# Replacements in a minibinder against an ArnR1-like winged helix-turn-helix protein

The target is an ArnR1-like winged helix-turn-helix domain-containing protein from Nitrososphaeria.

Target sequence: MAAVIRSQRSESKVKAKGYRTHYDCVYDALLYLKNQPIPLTKYRISTNKHTLTSLLSNQFIKPVTNKNLILNSEYTDVPHYTISPKGIEYIKRYESLKQLFTD

Starting minibinder sequence: SERERRLLREILDMVESYRENSEQDPGYDPDDDAEFLRDVLRAIPSLARELRRQPLGGFSLEEIVRGPSTPEIYAARRQLIRNIIAVLRRRLQ

The predicted pose of the binder on its target:
């Protein structure tokens, strides 16, 4: 984890605002999902395919097993997801590490 | 209502972002558009009703979203994404 999060902070013109690493994109998606009151479909979580693939393959998000939430919606074949315990841990570790680089 | 307008803005942002990301991604799979369109249409049921009045290239909405993966259907899906952006922008004026 530490080696992966030590992604380059170039002293050149890369700004936090204008440049986002893969790990930043994963964090943004997970934080958004965590703050939602209901499960989301995957494109509501992220529109970036690399980010979505990472969220799914690392099991940071998990499919909803309770079908009552979506039973009567048109296009009901669209899976919904919630944040997993591993996703919550990612958020915590990301925030802890980010604190080391502020100030 | 204000809640409805907030949802429309969120979905418009999602669709615009998806279009941009899919155009920039060398690993983009055109079959992803069908899944994406179902996600959008599920989120705003009134959008599906409006789009059914606007067939594209001789295809109904259902043919575009659920039809076979042919070059004509792929092109129709791309155009439908653009049309959705236009519809949502108009609703949010």
């Amino acid at each position: 984890m530490a080696a992966v999060i030590r992604s380059q902070r170039s002293e050149s013109k890369v700004k936090a605002k204008g440049y986002r690493t893969h790990y930043d994109c994963v964090y943004d998606a997970l934080l958004y999902l965590k703050n939602q009151p209901i499960p989301l479909t995957k494109y509501r979580i992220s529109t970036n395919k690399h980010t979505l693939t990472s969220l799914l393959s690392n099991q940071f998000i998990k499919p909803v097993t309770n079908k009552n939430l979506i039973l009567n919606s048109e296009y009901t074949d669209v899976p919904h997801y919630t944040i997993s315990p591993k996703g919550i841990e990612y958020i915590k570790r990301y925030e802890s590490l980010k604190q080391l680089f502020t100030d | 209502s204000e809640r409805e307008r907030r949802l429309l803005r969120e979905i418009l942002d999602m669709v615009e972002s998806y279009r941009e990301n899919s155009e920039q991604d060398p690993g983009y799979d055109p079959d992803d558009d069908a899944e994406f369109l179902r996600d959008v249409l599920r989120a705003i049921p009134s959008l599906a009703r409006e789009l059914r009045r606007q067939p594209l290239g001789g295809f109904s909405l259902e043919e575009i979203v659920r039809g076979p993966s042919t070059p004509e259907i792929y092109a129709a899906r791309r155009q439908l994404i653009r049309n959705i952006i236009a519809v949502l922008r108009r609703r949010l004026q």

All structures and outcomes described here come from computation, and none has been measured in an experiment.

## D39E

What happens when Asp39, in the binder's second helix, is lengthened to glutamate?

Prediction: Binding is greatly reduced, and the starting sequence remains the working design. Asp39 lies against the target's Thr41 and Tyr43, hydrogen bonding to Thr41 and to the Tyr43 backbone. The mutant cannot be placed reliably on the target. Glutamate keeps the charge but holds it farther out, which may upset those bonds in this sequence context.

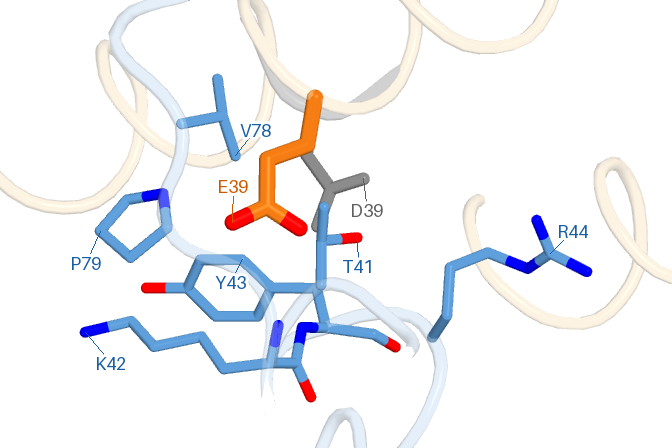
D39E overlaid on the earlier pose near target Thr41, Tyr43 and Arg44, with the old side chain gray, the new one orange and target residues blue. The close-ups each come from a single predicted structure, whose polar contacts are dashed; a bond that most other predictions lack is treated as absent in the text.

## R38A

How does the binder respond when Arg38, also in helix 2, is trimmed to alanine?

Prediction: The mutant underperforms in silico and is set aside. Arg38 rests against the target's Tyr75, and a long side chain can cover an aromatic ring that alanine would struggle to reach. Losing that cover may contribute, although the mutant's pose is too uncertain to tell.

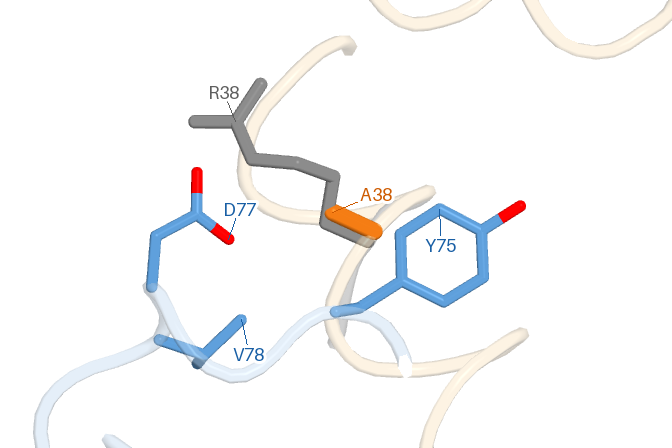
R38A overlaid on the earlier pose, with target Tyr75, Asp77 and Val78.

## D25N

Does it matter if Asp25, in a binder loop, becomes the neutral asparagine?

Prediction: Affinity is expected to drop sharply, so Asp25 stays. It only grazes the target's Lys49, and the mutant has no dependable pose. So faint a contact does not explain the result. The negative charge might attract the lysine from a distance or help shape the loop.

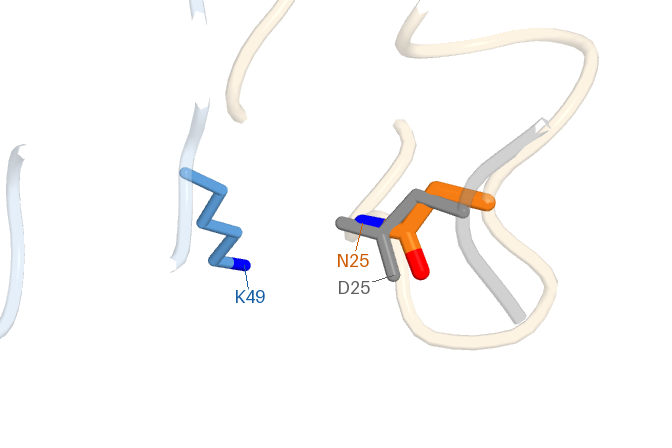
D25N overlaid on the earlier pose, beside target Lys49.

## F36L and R38A

What comes of pairing leucine at position 36 with alanine at position 38, both in binder helix 2?

Prediction: Predicted binding is essentially unchanged, and the working design is kept. Leu36 lies against the target's Tyr43, as Phe36 does, while Ala38 gives up the contact with Tyr75 and finds no lasting substitute. The binder also sits differently on the target. Since R38A alone is unfavorable, the leucine or the altered pose may offset its cost.

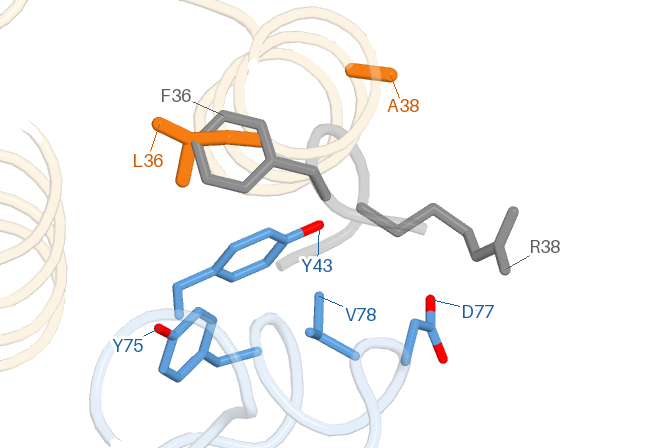
F36L and R38A, with target Tyr43, Tyr75, Asp77 and Val78.

## F36N

What is the effect of a polar asparagine in place of the binder's Phe36?

Prediction: This mutant is predicted to bind much worse and is dropped. The phenylalanine ring presses against the target's Tyr43, whereas no clear arrangement emerges with asparagine. Leucine can maintain that contact, so the likely requirement is a hydrophobic side chain, whether aromatic or not.

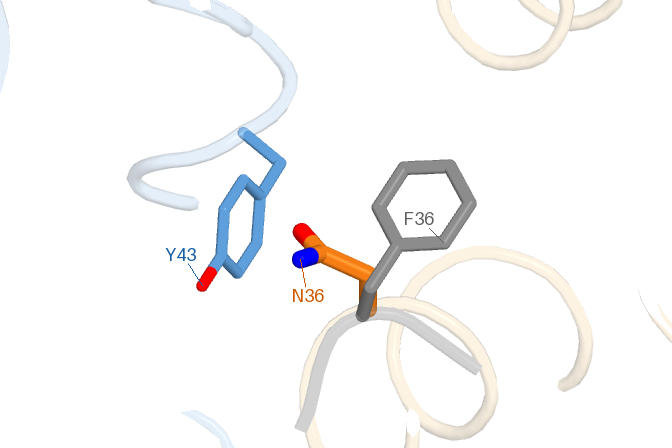
F36N overlaid on the earlier pose, next to target Tyr43.

## F36L and D39E

How do leucine at position 36 and glutamate at position 39 behave together in binder helix 2?

Prediction: Predicted affinity decreases, and neither replacement is adopted. Leu36 still meets the target's Tyr43. Glu39 touches Thr41 and Tyr43 and retains the hydrogen bond to Thr41, but lacks the one to the Tyr43 backbone.

Elsewhere, the binder's Ile11, Arg38 and Arg42 lose touch with the target's Arg44, Tyr75 and Val78, respectively. Two conservative changes thus appear to loosen the fit well beyond their own positions.

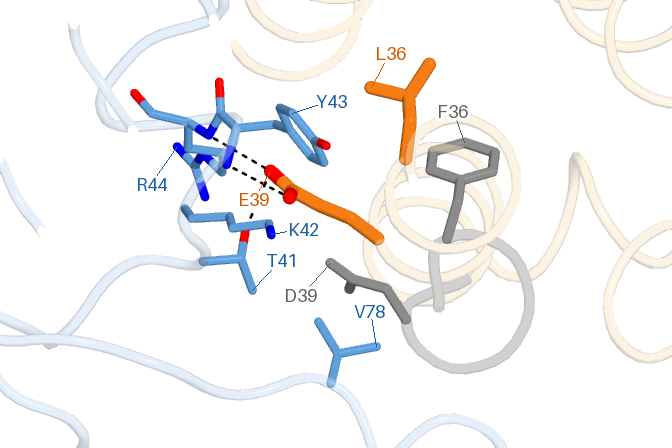
F36L and D39E, with target Thr41, Lys42, Tyr43, Arg44 and Val78.

## R38Q

What if the binder's Arg38 becomes glutamine, which is uncharged but still fairly long?

Prediction: Binding is modelled as about the same, so the working design keeps arginine. Gln38 takes over the contact with the target's Tyr75, although the binder's Arg42 slips away from Val78. Set beside R38A alone, this suggests that reach matters more than positive charge here.

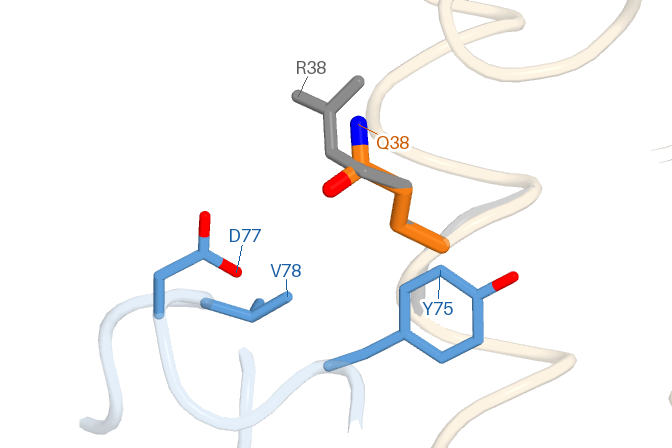
R38Q with the old binder overlaid on the new pose, showing target Tyr75, Asp77 and Val78.

## M14Y

How does tyrosine fare in place of Met14, in the binder's first helix?

Prediction: The mutant underperforms badly in silico, and methionine is retained. Met14 lies against the target's Tyr43 and Arg44, where its flexible, nonpolar chain can adapt to both neighbors. With tyrosine, the binder's placement becomes doubtful. A broad, rigid ring may be a poor fit for this space.

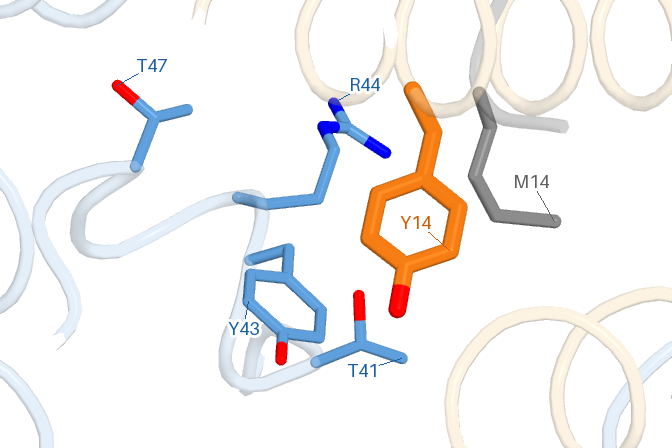
M14Y, with target Thr41, Tyr43, Arg44 and Thr47.

## E35D

What follows from shortening Glu35, in binder helix 2, to aspartate?

Prediction: Predicted binding is reduced, leaving the working design as it is. Glu35 lies along the target's Lys42 and Tyr43, forming a salt bridge with the lysine and a hydrogen bond with the tyrosine. The mutant yields no trustworthy pose. Aspartate has the same charge, but may be too short to serve both partners.

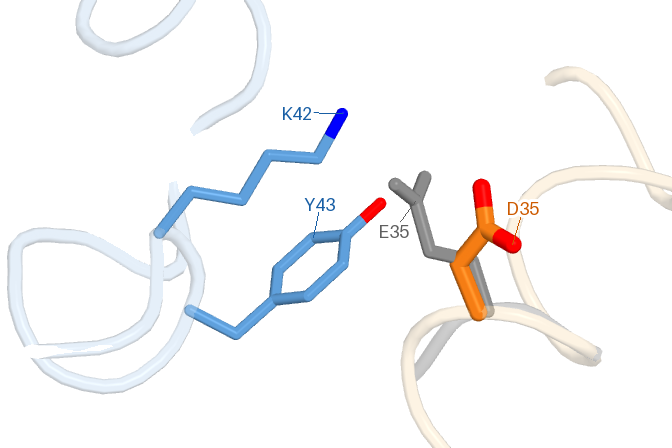
E35D overlaid on the earlier pose, with target Lys42 and Tyr43.

## Y18L

What happens when Tyr18, in binder helix 1, is exchanged for leucine?

Prediction: Predicted affinity decreases steeply, and the tyrosine stays. Its ring spans the target's Tyr43 and Thr47, while the leucine mutant has no well-defined position on the target. Leucine is hydrophobic but shorter and branched, so the site may need the reach or flat face of a ring.

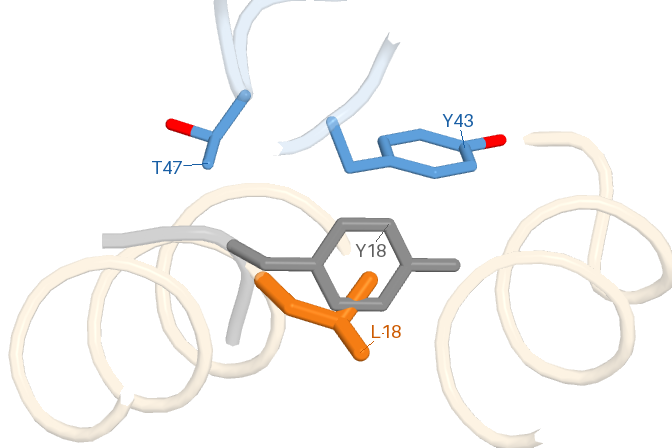
Y18L overlaid on the earlier pose, with target Tyr43 and Thr47.

## M14S and E62W

How does the binder fare with serine at position 14 in helix 1 and tryptophan at position 62 in helix 4?

Prediction: Computed binding is far weaker, and both replacements are discarded. Met14 contacts the target's Tyr43 and Arg44, whereas Glu62 merely brushes Tyr75. One replacement removes nonpolar surface from the interface and the other adds bulk at its edge. The resulting pose is unreliable, and this mutant alone cannot separate the two effects.

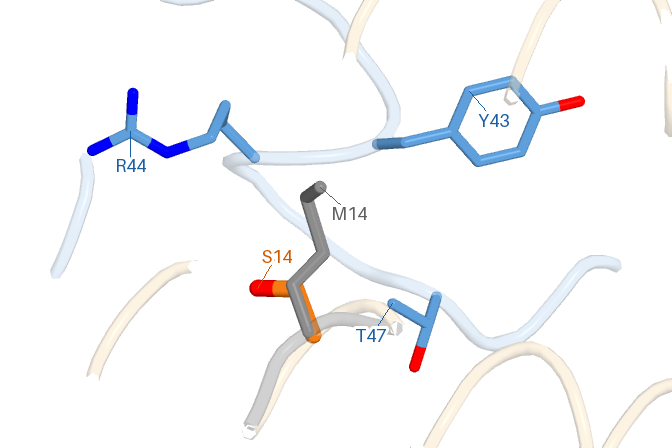
M14S overlaid on the earlier pose, with target Tyr43, Arg44 and Thr47.

## M14S

What does serine at binder position 14 do by itself?

Prediction: The mutant is predicted to bind much worse, so Met14 remains. Again no convincing pose emerges. A small, polar serine probably cannot fill the space that methionine occupies against the target's Tyr43 and Arg44.

M14S is therefore enough to account for the preceding loss, leaving the effect of E62W unknown. Together with M14Y, it suggests that this site favors a medium-sized, adaptable, nonpolar side chain.

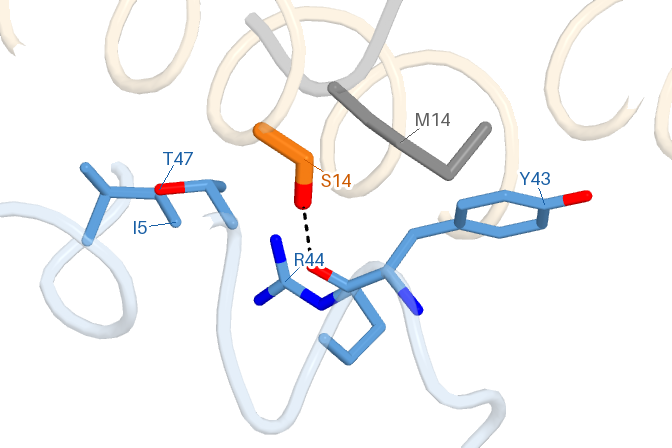
M14S, with target Ile5, Tyr43, Arg44 and Thr47.

## E35M and L41N

What results from methionine at position 35 together with asparagine at position 41, both in binder helix 2?

Prediction: A large decrease in affinity is predicted, and the working design stands. Methionine cannot form the salt bridge that Glu35 makes with the target's Lys42, and is a poor hydrogen-bond partner for Tyr43. Asparagine puts a polar group where Leu41 rests on the target's Tyr75. Either change could be responsible, and the mutant's uncertain placement does not settle which.

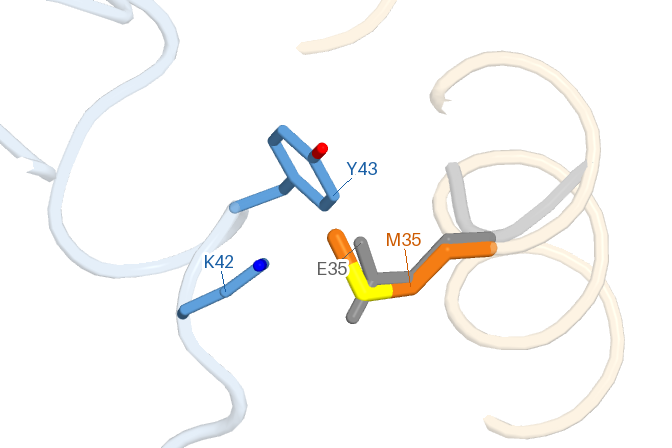
E35M overlaid on the earlier pose, with target Lys42 and Tyr43.

## D25W

What if the binder's loop residue Asp25 becomes a large, aromatic tryptophan?

Prediction: Predicted binding is greatly reduced, and aspartate is kept. The mutant cannot be positioned with any certainty, a result that Asp25's marginal contact with the target's Lys49 again fails to explain. Asparagine and tryptophan differ widely in size, but both remove the negative charge, which may be what matters.

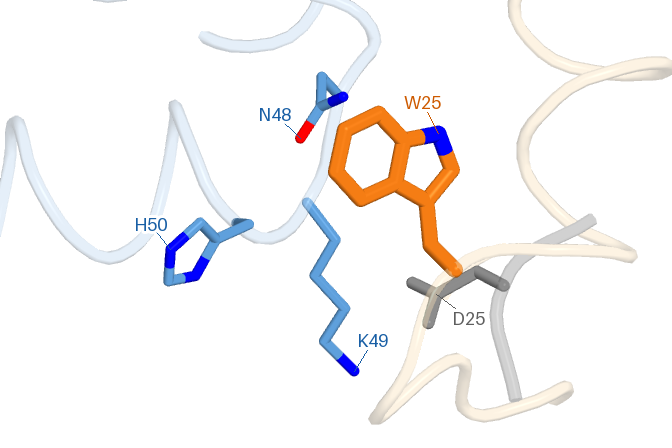
D25W overlaid on the earlier pose, with target Asn48, Lys49 and His50.

## S17D and D39E

How does aspartate at position 17 in binder helix 1 combine with glutamate at position 39 in helix 2?

Prediction: The mutant outperforms the working design in silico and takes its place, carrying both replacements forward. Asp17 still touches the target's Thr47, though without the hydrogen bond that Ser17 makes. Glu39 preserves Asp39's contacts with Thr41 and Tyr43, including both hydrogen bonds. It also reaches the target's Val78 and adds a hydrogen bond to the Arg44 backbone.

A carboxylate is well suited to accepting bonds from neighboring backbone NH groups. Yet D39E is unfavorable alone and with F36L, and S17D is not tested alone, so the gain belongs to the pair. Asp17 may let the binder settle where the longer glutamate fits.

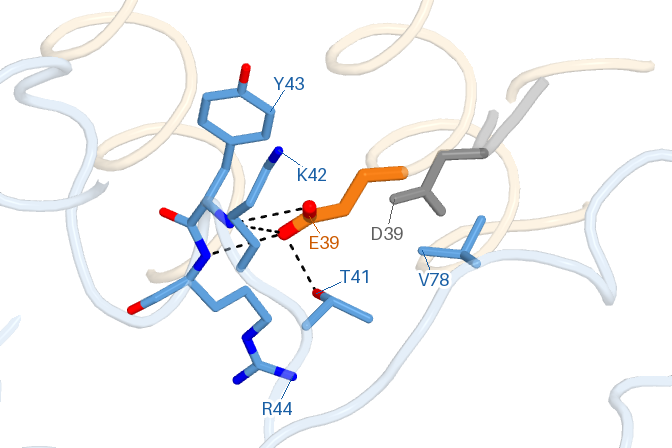
D39E, with target Thr41, Lys42, Tyr43, Arg44 and Val78.

## R42Y

What is the effect of tyrosine in place of Arg42, in binder helix 2?

Prediction: Predicted affinity increases, and Tyr42 joins the working design. Before the replacement, Arg42 lies against the target's Ile70, Tyr75 and Val78. Tyrosine keeps those neighbors and adds Thr41, Leu71, Asn72 and His80, while hydrogen bonding to His80 and to the backbones of Leu69 and Leu71. A ring tipped with a hydroxyl appears to suit this pocket, where nonpolar side chains sit beside polar groups.

The backbone of the binder's Leu41 also gains a hydrogen bond to the target's Asn72. The binder's Glu62 is no longer close to the like-charged Glu74 of the target, which may ease repulsion, although the binder's Arg66 loses contact with Tyr75.

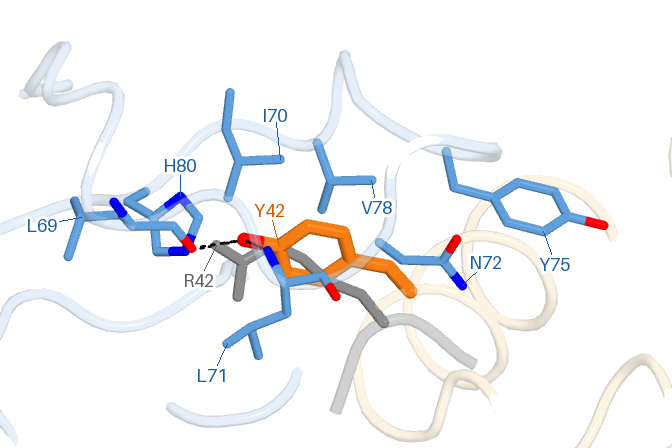
R42Y, with target Leu69, Ile70, Leu71, Asn72, Tyr75, Val78 and His80.

## Y18I and D29W

What comes of isoleucine at position 18 in binder helix 1, along with tryptophan at loop position 29?

Prediction: Binding is expected to be far weaker, and neither replacement is kept. Tyr18 covers the target's Tyr43 and Thr47, while Asp29 only skims Lys49. The mutant has no reliable pose. Losing the ring at position 18 would be consistent with the Y18L result, but the loss of an acidic loop residue near the lysine could also contribute.

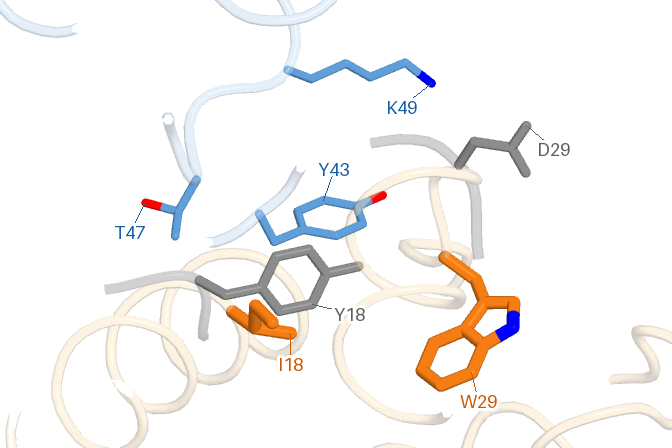
Y18I and D29W overlaid on the earlier pose, with target Tyr43, Thr47 and Lys49.

## The final design

The best design overall carries S17D, D39E and R42Y. It is predicted to bind far better than the starting minibinder, and its interface is modelled with confidence.

Final minibinder sequence: SERERRLLREILDMVEDYRENSEQDPGYDPDDDAEFLREVLYAIPSLARELRRQPLGGFSLEEIVRGPSTPEIYAARRQLIRNIIAVLRRRLQ

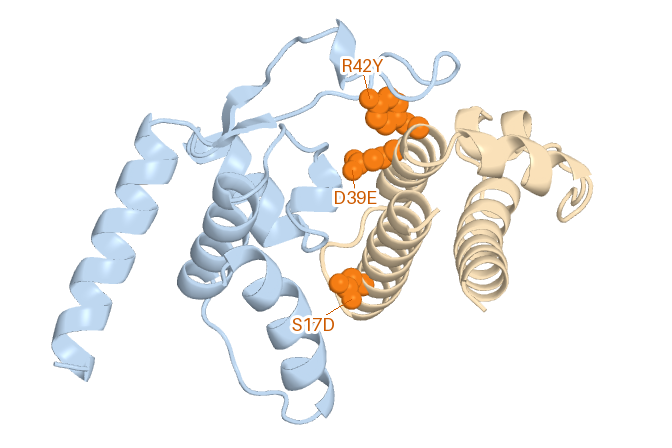
The final complex, with the target pale blue, the binder pale orange and the side chains that differ from the start shown as orange spheres.

## What the predictions favor for this target

The target's Tyr43 is at the center of the interface. Around it, the predictions favor a flexible nonpolar methionine at binder position 14, an aromatic ring at 18 and a hydrophobic side chain at 36. Glutamate at 35 has the charge and length to engage both Lys42 and Tyr43. Glutamate at 39 bonds to the target's Thr41 and the backbone from Lys42 to Arg44, but is favored only in designs that also carry Asp17.

The target's Leu69 to His80 region offers a second anchor. Tyrosine at binder position 42 supplies both packing and hydrogen bonds there, while Leu41 and a long side chain at 38, arginine or glutamine, cover Tyr75. Salt bridges from the binder's Glu10, Asp32 and Arg52 to the target's Arg44, Lys49 and Glu74 complete the modelled interface, though their importance is untested.

The predictions argue against serine or tyrosine at binder position 14, a branched aliphatic side chain at 18, a shorter acid at 35, a polar residue at 36 and alanine alone at 38. They also favor keeping Asp25, however slight its contact with the target appears.